# Tuning a nanobody against a phage coil-containing protein

The target, a coil-containing protein from an unclassified Caudoviricetes virus: MAQLAKVTVTLQEVYVLSNKAQAVYTVCRAFNLPVNILANIRAMHETLSELSDALEDLDLRTIEKSINDANEFYNAALTAIEQDDSTGLNWVTLLLKALVE

The starting binder, a 124-residue nanobody (VHH): QVQLQESGGGLVQPGGSLRLSCAASGFTLSSFHMSWVRQAPGEGREWVSGIRSSGSVLDYADSVKGRFTIARDNVKNTLYLLMDSLKSDDTAVYYCAKDDQLIMERDSLEFDSWGQGTQVTVSS

The predicted pose of the binder on its target:
């Protein structure tokens, strides 16, 4: 009971977020972004899909881990863009940050 | 430049009420998750409550649930914490914090920006 009270997202919210993440990946892949940036965006999406499955199963341990991992991959993608010396990737940052809005 | 300025703290008797404000500048408040965190004397920081960028409330710490309300005014770009039925245990410095994570986590203290805090003292 106390563990369920710590679940911070609904299945519907995660489904929407996962679909948006997939769309971001698709666009970024079409523009041939560096592999390290693409890998983090892909991992973010895959982790959100795992979170969906965990929410359906009420697997609380996996839910907690998947939220943490999705946040880590999201931030790793932003960091990878910043560490790329190209200023032409600001639009990717804007797309990623729009996932929160 | 991102800035968060808390206000509205003060000295109050047990059972009293206060409204804390957090004026945000340099960013749009509704584009980020936001939290209130408090730190009692000699203690670590304790997450109090959070509100998602969407405007939905994430949750409240068990110690304040039913007594505190987090709210947001997007026109004034200001976050609020309405505190009722205050107890001595609520004595702390209260911080507002900007959360740039993808998914908001309960009890998280990982924030990209913090205010300087406002003191709340509940004294019998």
């Amino acid at each position: 009971m106390a563990q369920l009270a710590k679940v911070t997202v609904t299945l519907q919210e995660v489904y929407v977020l996962s679909n948006k993440a997939q769309a971001v990946y698709t666009v970024c892949r079409a523009f041939n972004l560096p592999v390290n940036i693409l890998a983090n965006i892909r991992a973010m999406h895959e982790t959100l899909s795992e979170l969906s499955d965990a929410l359906e199963d009420l697997d609380l341990r996996t839910i907690e881990k998947s939220i943490n991992d999705a946040n880590e991959f999201y931030n790793a993608a932003l960091t990878a863009i910043e560490q790329d010396d190209s200023t032409g990737l600001n639009w990717v940052t804007l797309l990623l940050k729009a996932l929160v809005e | 430049q991102v800035q968060l300025q808390e206000s509205g703290g003060g000295l109050v008797q047990p059972g009293g009420s206060l409204r804390l404000s957090c004026a945000a500048s340099g960013f749009t408040l509704s584009s980020f998750h936001m939290s209130w965190v408090r730190q009692a004397p000699g203690e670590g920081r304790e997450w109090v409550s959070g509100i998602r960028s969407s405007g939905s409330v994430l949750d409240y710490a068990d110690s304040v649930k039913g007594r505190f309300t987090i709210a947001r005014d997007n026109v004034k770009n200001t976050l609020y914490l309405l505190m009722d039925s205050l107890k001595s245990d609520d004595t702390a410095v209260y911080y507002c914090a900007k959360d740039d994570q993808l998914i908001m986590e309960r009890d998280s203290l990982e924030f990209d920006s913090w205010g300087q805090g406002t003191q709340v003292t509940v004294s019998s």

The site consists of target helix residues, including L17, M44, L48, I67, N71, Y74, L99 and V100, and loop residues T8, V9 and E101. The nanobody's CDR3 lies against the helices, CDR1 meets the target's C-terminus, and CDR2 reaches target T8 and V100. Numbering is sequential along each chain and follows no antibody scheme.

Every structure and binding effect here is a computed prediction, and none is measured. Each step mutates the template, meaning the best binder so far.

## Step 1: S31->T/D59->S

Binder S31 in CDR1 rests against target E101, while binder D59 in CDR2 has no lasting contact. Should we worry that S31->T/D59->S harms binding?

Result: Yes, binding is predicted to worsen, and the template stays. T31 only grazes target V100 and E101. Binder Q101 moves its hydrogen bond from target N75 to N71, and binder R52 gains a salt bridge to target E13. The looser CDR1 contact may contribute, but neither mutation is tested alone.

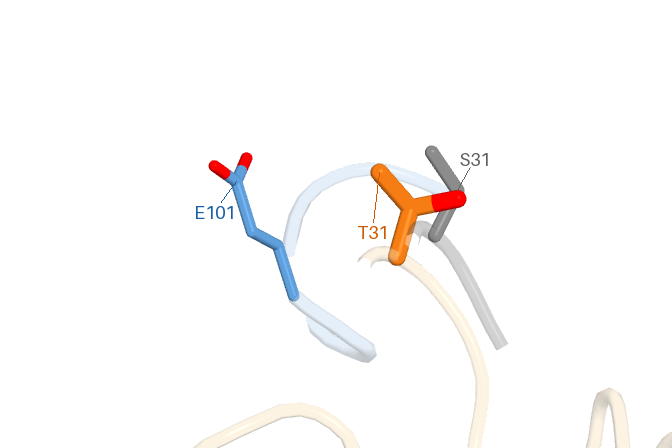
S31->T near target E101, with the old side chain gray, the new one orange and target residues blue. The close-ups each come from a single predicted structure, whose polar contacts are dashed; the text follows the consensus of the predictions, so the two can differ.

## Step 2: S31->K/Q101->K

Binder S31 touches target E101, and binder Q101 in CDR3 lies against target N71 and hydrogen-bonds to N75. Suppose someone swaps in S31->K/Q101->K. Is that an upgrade?

Result: Yes, a predicted upgrade, and this becomes the template. The lysines keep the contacts with target E101 and N71, although the bond to N75 goes. Added positive charge may suit this acidic target, but no new salt bridge appears to confirm that.

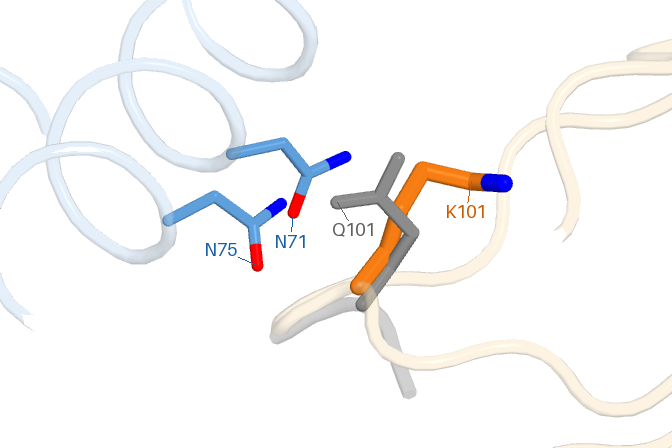
Q101->K beside target N71 and N75.

## Step 3: K101->R/I103->P

Binder K101 touches target N71. Its CDR3 neighbor I103 nestles against target V9, L17 and I67, with a backbone hydrogen bond to N71. What does K101->R/I103->P do to affinity?

Result: It sharply reduces predicted affinity, and the template stays. No reliable bound arrangement emerges. Proline lacks a backbone NH and restricts loop shape, so it may disrupt the bond to target N71, though arginine could also contribute.

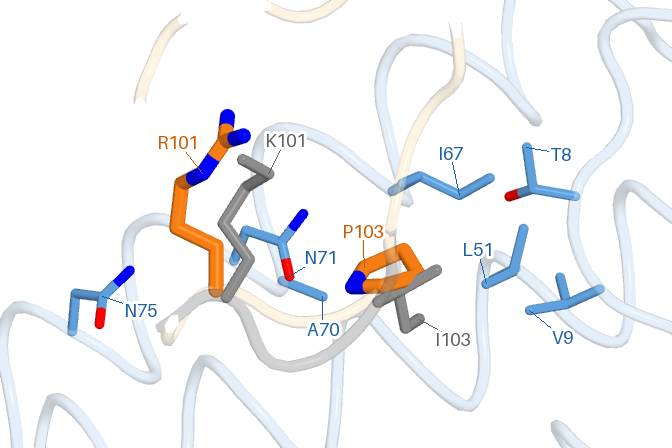
K101->R/I103->P laid onto the template's pose, near target V9, I67, N71 and N75.

## Step 4: K31->R/I103->L

Binder K31 meets target E101, and binder I103 sits against target V9, L17 and I67. Is there reason to fear K31->R/I103->L?

Result: Yes, binding is predicted to worsen, so both mutations are dropped. R31 adds a salt bridge to target E101, and L103 keeps isoleucine's partners. These contacts do not explain the loss.

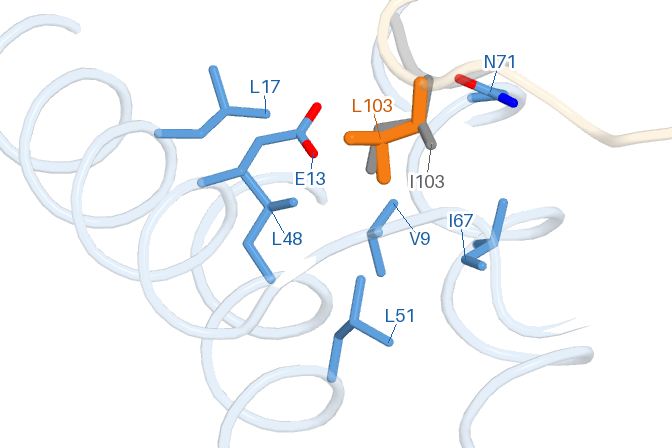
I103->L among target V9, L17, I67 and N71.

## Step 5: M104->I/E105->A

In CDR3, the backbone of M104 hydrogen-bonds to target T8, while binder E105 touches target I67 and hydrogen-bonds to N68. Would M104->I/E105->A be an upgrade?

Result: No, a large predicted downgrade, and the template stands. The variant cannot be placed with confidence. Alanine cannot make glutamate's side-chain hydrogen bonds, and β-branched isoleucine may distort the backbone beside target T8.

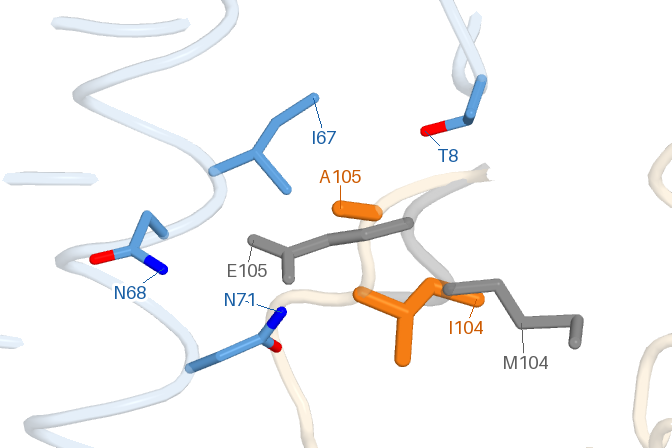
M104->I/E105->A overlaid on the template's pose, with target T8, I67, N68 and N71.

## Step 6: H33->V/D100->S

Binder H33 in CDR1 leans on target V100, and binder D100 in CDR3 brushes target Y74 and N75. How does H33->V/D100->S affect affinity?

Result: Predicted affinity falls steeply, and the template is kept. The modelled complex is too uncertain to give contacts. Valine may be too short to replace the histidine ring, or the aspartate may help shape CDR3.

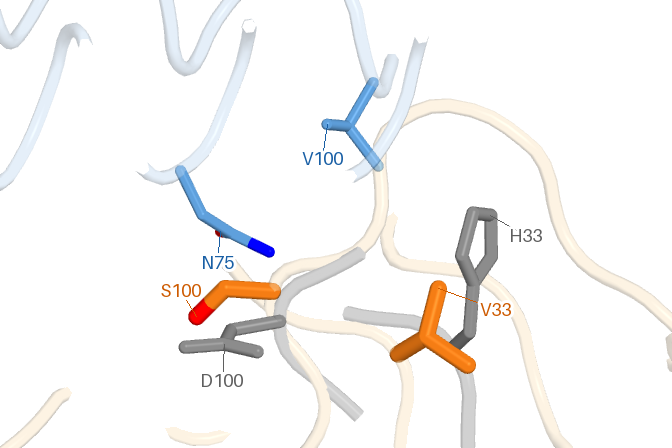
H33->V/D100->S with target N75 and V100.

## Step 7: K31->E/K101->E

Binder K31 and K101 lie against target E101 and N71, respectively. Should we worry that K31->E/K101->E might wreck binding?

Result: Yes, binding is predicted to worsen greatly, and the lysines stay. No dependable pose is found. Two new carboxylates plausibly repel the acidic target, which agrees with the charge interpretation of step 2.

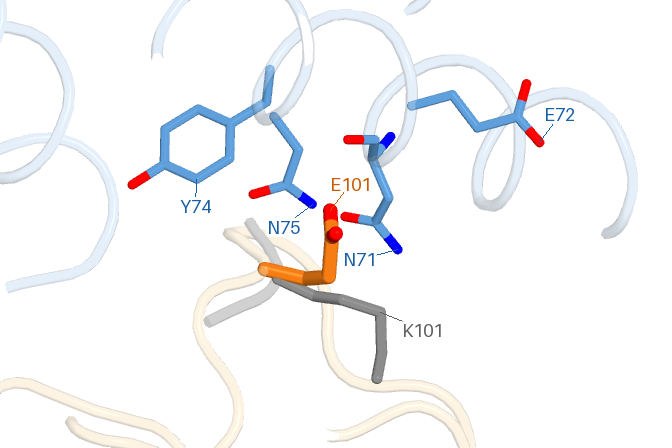
K101->E laid onto the template's pose, beside target N71, E72, Y74 and N75.

## Step 8: F32->S/S56->T

Neither F32 in CDR1 nor S56 in CDR2 touches the target consistently. Suppose we swap in F32->S/S56->T. Is that an upgrade?

Result: Yes, a predicted upgrade, and the variant becomes the template. Neither new residue makes a lasting contact, so contacts do not explain the gain. An indirect effect on loop shape is possible.

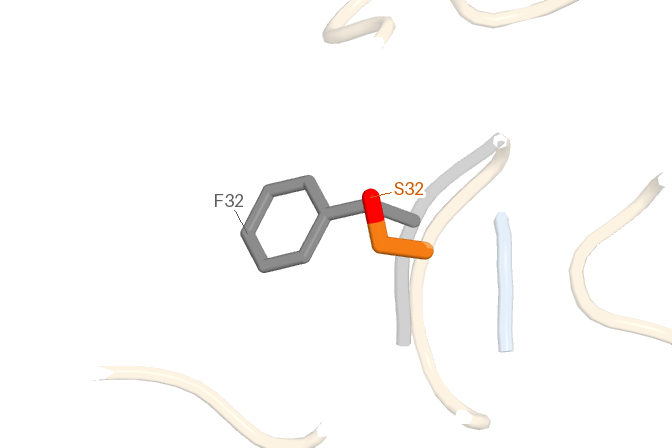
F32->S, with no target residue close enough to draw.

## Step 9: H33->F/L102->W

Binder H33 touches target V100. In CDR3, L102 sits among target L17, M44, L48, Y74 and L99, its backbone hydrogen-bonded to N71. What does H33->F/L102->W do to affinity?

Result: It greatly lowers predicted affinity, and the template is unchanged. The binder finds no convincing placement. Tryptophan is probably too bulky for leucine's hydrophobic pocket, though losing histidine's polar ring may also matter.

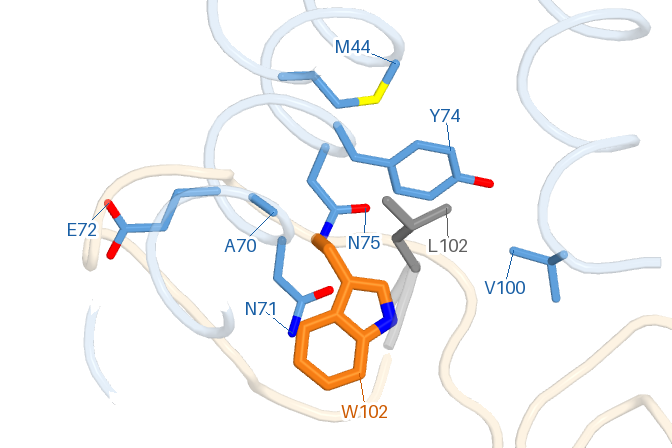
L102->W overlaid on the template's pose, near target M44, N71, Y74 and V100.

## Step 10: R52->Y/L58->V

In CDR2, R52 hydrogen-bonds to the backbone of target T8, and binder L58 rests against that same threonine. Is R52->Y/L58->V cause for concern?

Result: Yes, binding is predicted to be far weaker, and the template stays. No trustworthy complex emerges. Tyrosine may miss arginine's hydrogen bond and valine has less reach than leucine, so both contacts could suffer.

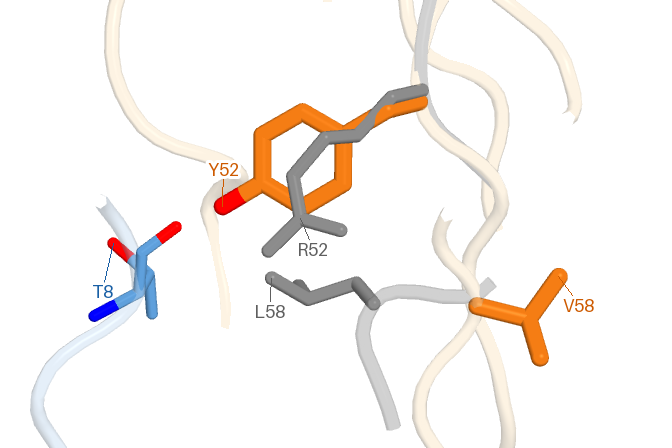
R52->Y/L58->V laid onto the template's pose, beside target T8.

## Step 11: L58->P/L102->G

Binder L58 touches target T8, and binder L102 fills the hydrophobic pocket. Would swapping in L58->P/L102->G improve binding?

Result: No, it is a large predicted downgrade and is discarded. The binder's position becomes uncertain. Glycine would leave the pocket empty, and proline may disturb the CDR2 backbone.

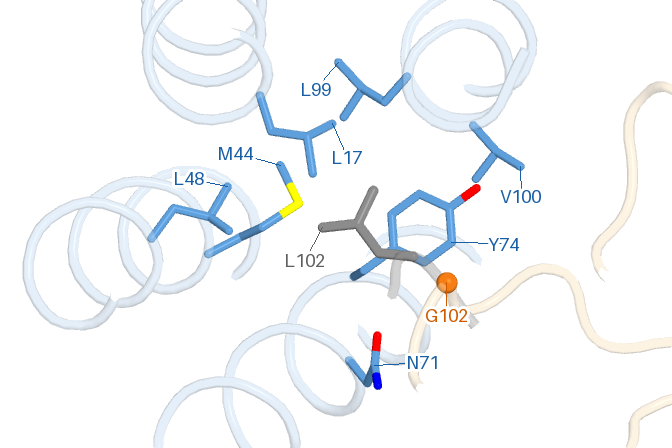
L102->G overlaid on the template's pose, among target L17, M44, L48, Y74 and L99.

## Step 12: L102->I/E105->D

Binder L102 reaches target L17, M44, L48, Y74 and L99, while binder E105 lies against target I67. What happens to affinity with L102->I/E105->D?

Result: It is predicted to drop sharply, so the template holds. I102 keeps target L17, Y74 and the backbone bond to N71, but loses M44, L48 and L99. D105 leaves target I67 and only skims N68. Isoleucine's earlier branch and aspartate's shorter chain both appear to cost reach.

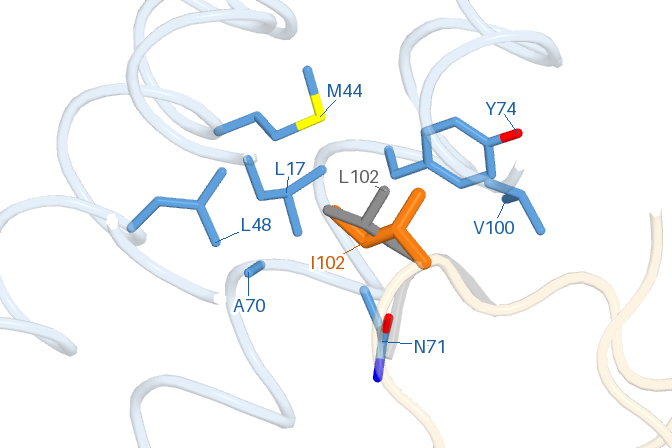
L102->I with target L17, M44, L48, N71 and Y74.

## Step 13: I103->V/R106->L

Binder I103 contacts target V9, L17 and I67, while R106 in CDR3 grazes target T8. Should I103->V/R106->L worry us?

Result: Yes, binding is predicted to worsen greatly, and neither mutation is kept. V103 loses target L17, although L106 now touches target K6 and binder R52 forms a salt bridge with target E13. Reduced hydrophobic packing, the lost positive charge, or both may outweigh these gains.

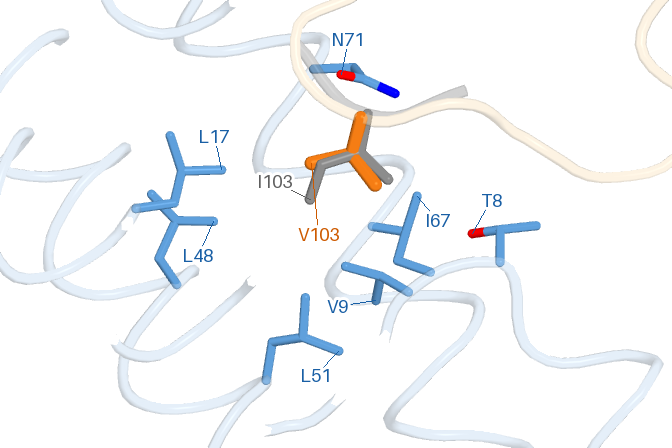
I103->V near target V9, L17, I67 and N71.

## Step 14: S53->T/L58->F

In CDR2, S53 touches target V100 and hydrogen-bonds to its backbone, while binder L58 meets target T8. Suppose someone introduces S53->T/L58->F. Is that an upgrade?

Result: No, a predicted downgrade, and the template remains. Both new residues keep the old contacts, but binder M104 loses its backbone bond to target T8. The added bulk may nudge that target loop away from CDR3.

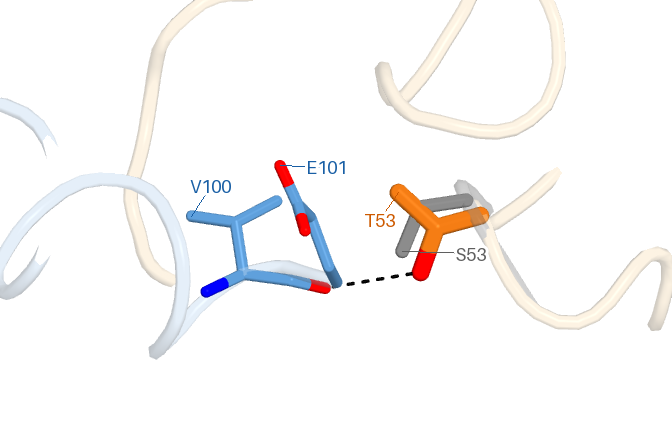
S53->T beside target V100 and E101.

## Step 15: S53->Q/E105->Y

Binder S53 hydrogen-bonds to target V100, and binder E105 rests on target I67. What does S53->Q/E105->Y do to affinity?

Result: It reduces predicted affinity by a wide margin, and the template stays. Q53 touches target V100 and E101 and bonds to both backbones, Y105 keeps target I67, and binder K31 loses target E101. Glutamine may crowd out the lysine, though tyrosine's share is unknown.

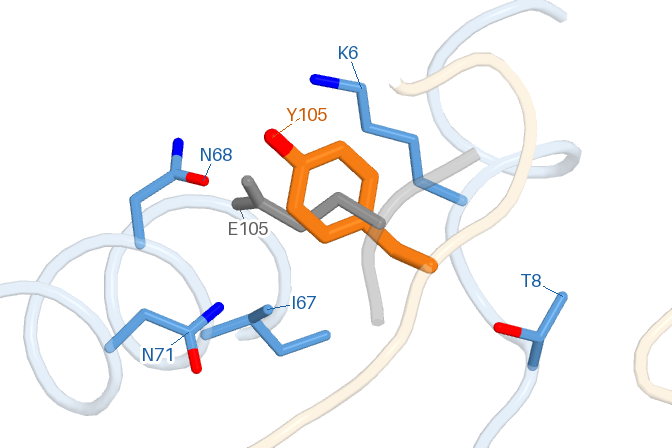
E105->Y near target T8, I67, N68 and N71.

## Step 16: R52->G/S53->N

Binder R52 and S53 hydrogen-bond to the target backbone at T8 and V100, respectively. Should we fear that R52->G/S53->N damages binding?

Result: Yes, binding is predicted to be much worse, and the variant is set aside. Its placement is unreliable. Glycine removes the side chain that reaches target T8, and asparagine may fit poorly in serine's space.

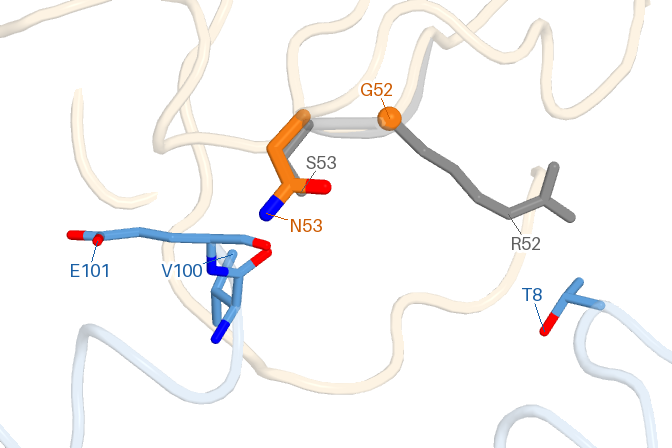
R52->G/S53->N laid onto the template's pose, with target T8, V100 and E101.

## Step 17: K31->I/K101->G

Binder K31 contacts target E101, and binder K101 contacts target N71. Would K31->I/K101->G be an upgrade?

Result: No, a large predicted downgrade, so the template keeps its lysines. I31 still touches target E101, but G101 only brushes target N71, Y74, N75 and V100. Lost charge, lost packing and a more flexible CDR3 are all plausible causes.

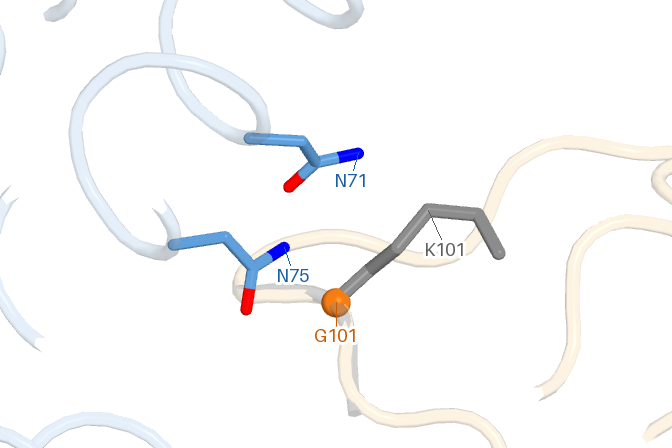
K101->G beside target N71 and N75.

## Step 18: R52->Q/E105->Q

Binder R52 bonds to the backbone of target T8, and binder E105 lies against target I67. How does R52->Q/E105->Q change affinity?

Result: It strongly reduces predicted affinity, and the template stands. The binder adopts a different pose, with Q52 against target N71 and Q105 against target Y74, K97 and V100. One or both of the original charged residues may help set its orientation.

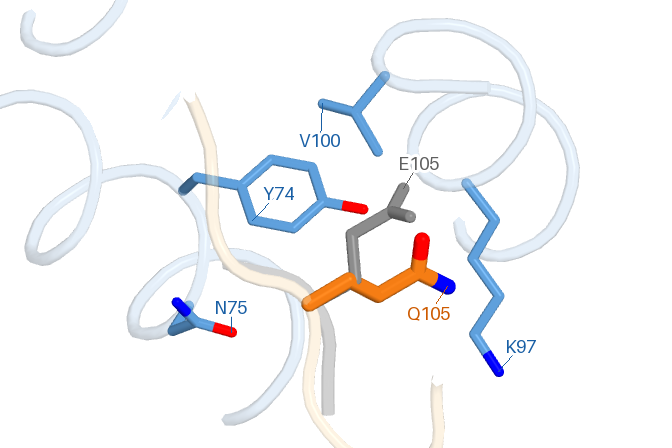
E105->Q with the template laid onto the variant's pose, near target Y74, N75, K97 and V100.

## The final design and what the target wants

The best design comes from step 8 and carries S31->K/F32->S/S56->T/Q101->K. It is predicted to bind far better than the start, with a confidently modelled interface.

Its sequence: QVQLQESGGGLVQPGGSLRLSCAASGFTLSKSHMSWVRQAPGEGREWVSGIRSSGTVLDYADSVKGRFTIARDNVKNTLYLLMDSLKSDDTAVYYCAKDDKLIMERDSLEFDSWGQGTQVTVSS

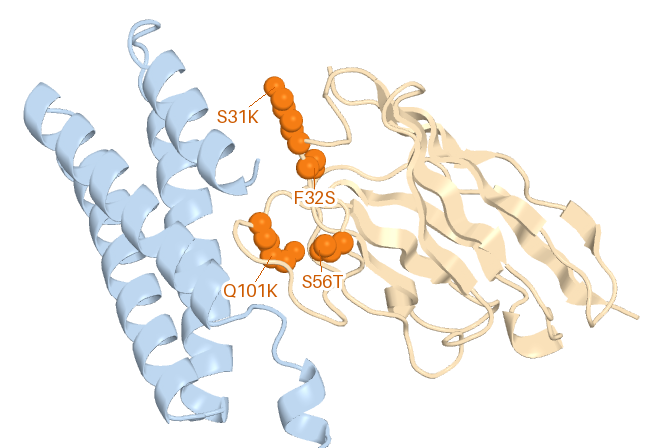
The final complex, with the target pale blue, the binder pale orange and side chains that differ from the start as orange spheres.

Because the mutations come in pairs, preferences at single positions are inferences. The predictions favor a hydrophobic CDR3 center of exact shape: leucine at binder 102 for the pocket of target L17, M44, L48, Y74 and L99, and isoleucine at binder 103 for target V9, L17 and I67. Both hydrogen-bond through their backbones to target N71, as binder M104 does to target T8.

Around this center, the predictions favor binder R52 and L58 at target T8, binder H33 and a small S53 at target V100, and binder E105 at target I67. They also favor lysines at binder 31 and 101, facing target E101 and N71, and the binder pair S32 and T56, which helps without direct contact.

They disfavor variants with acidic or uncharged replacements for the two lysines, larger residues at binder 53, proline or glycine at contact positions, or a reshaped side chain at binder 102 or 103. Even conservative swaps can lower predicted binding, and an extra salt bridge or hydrogen bond does not guarantee a gain.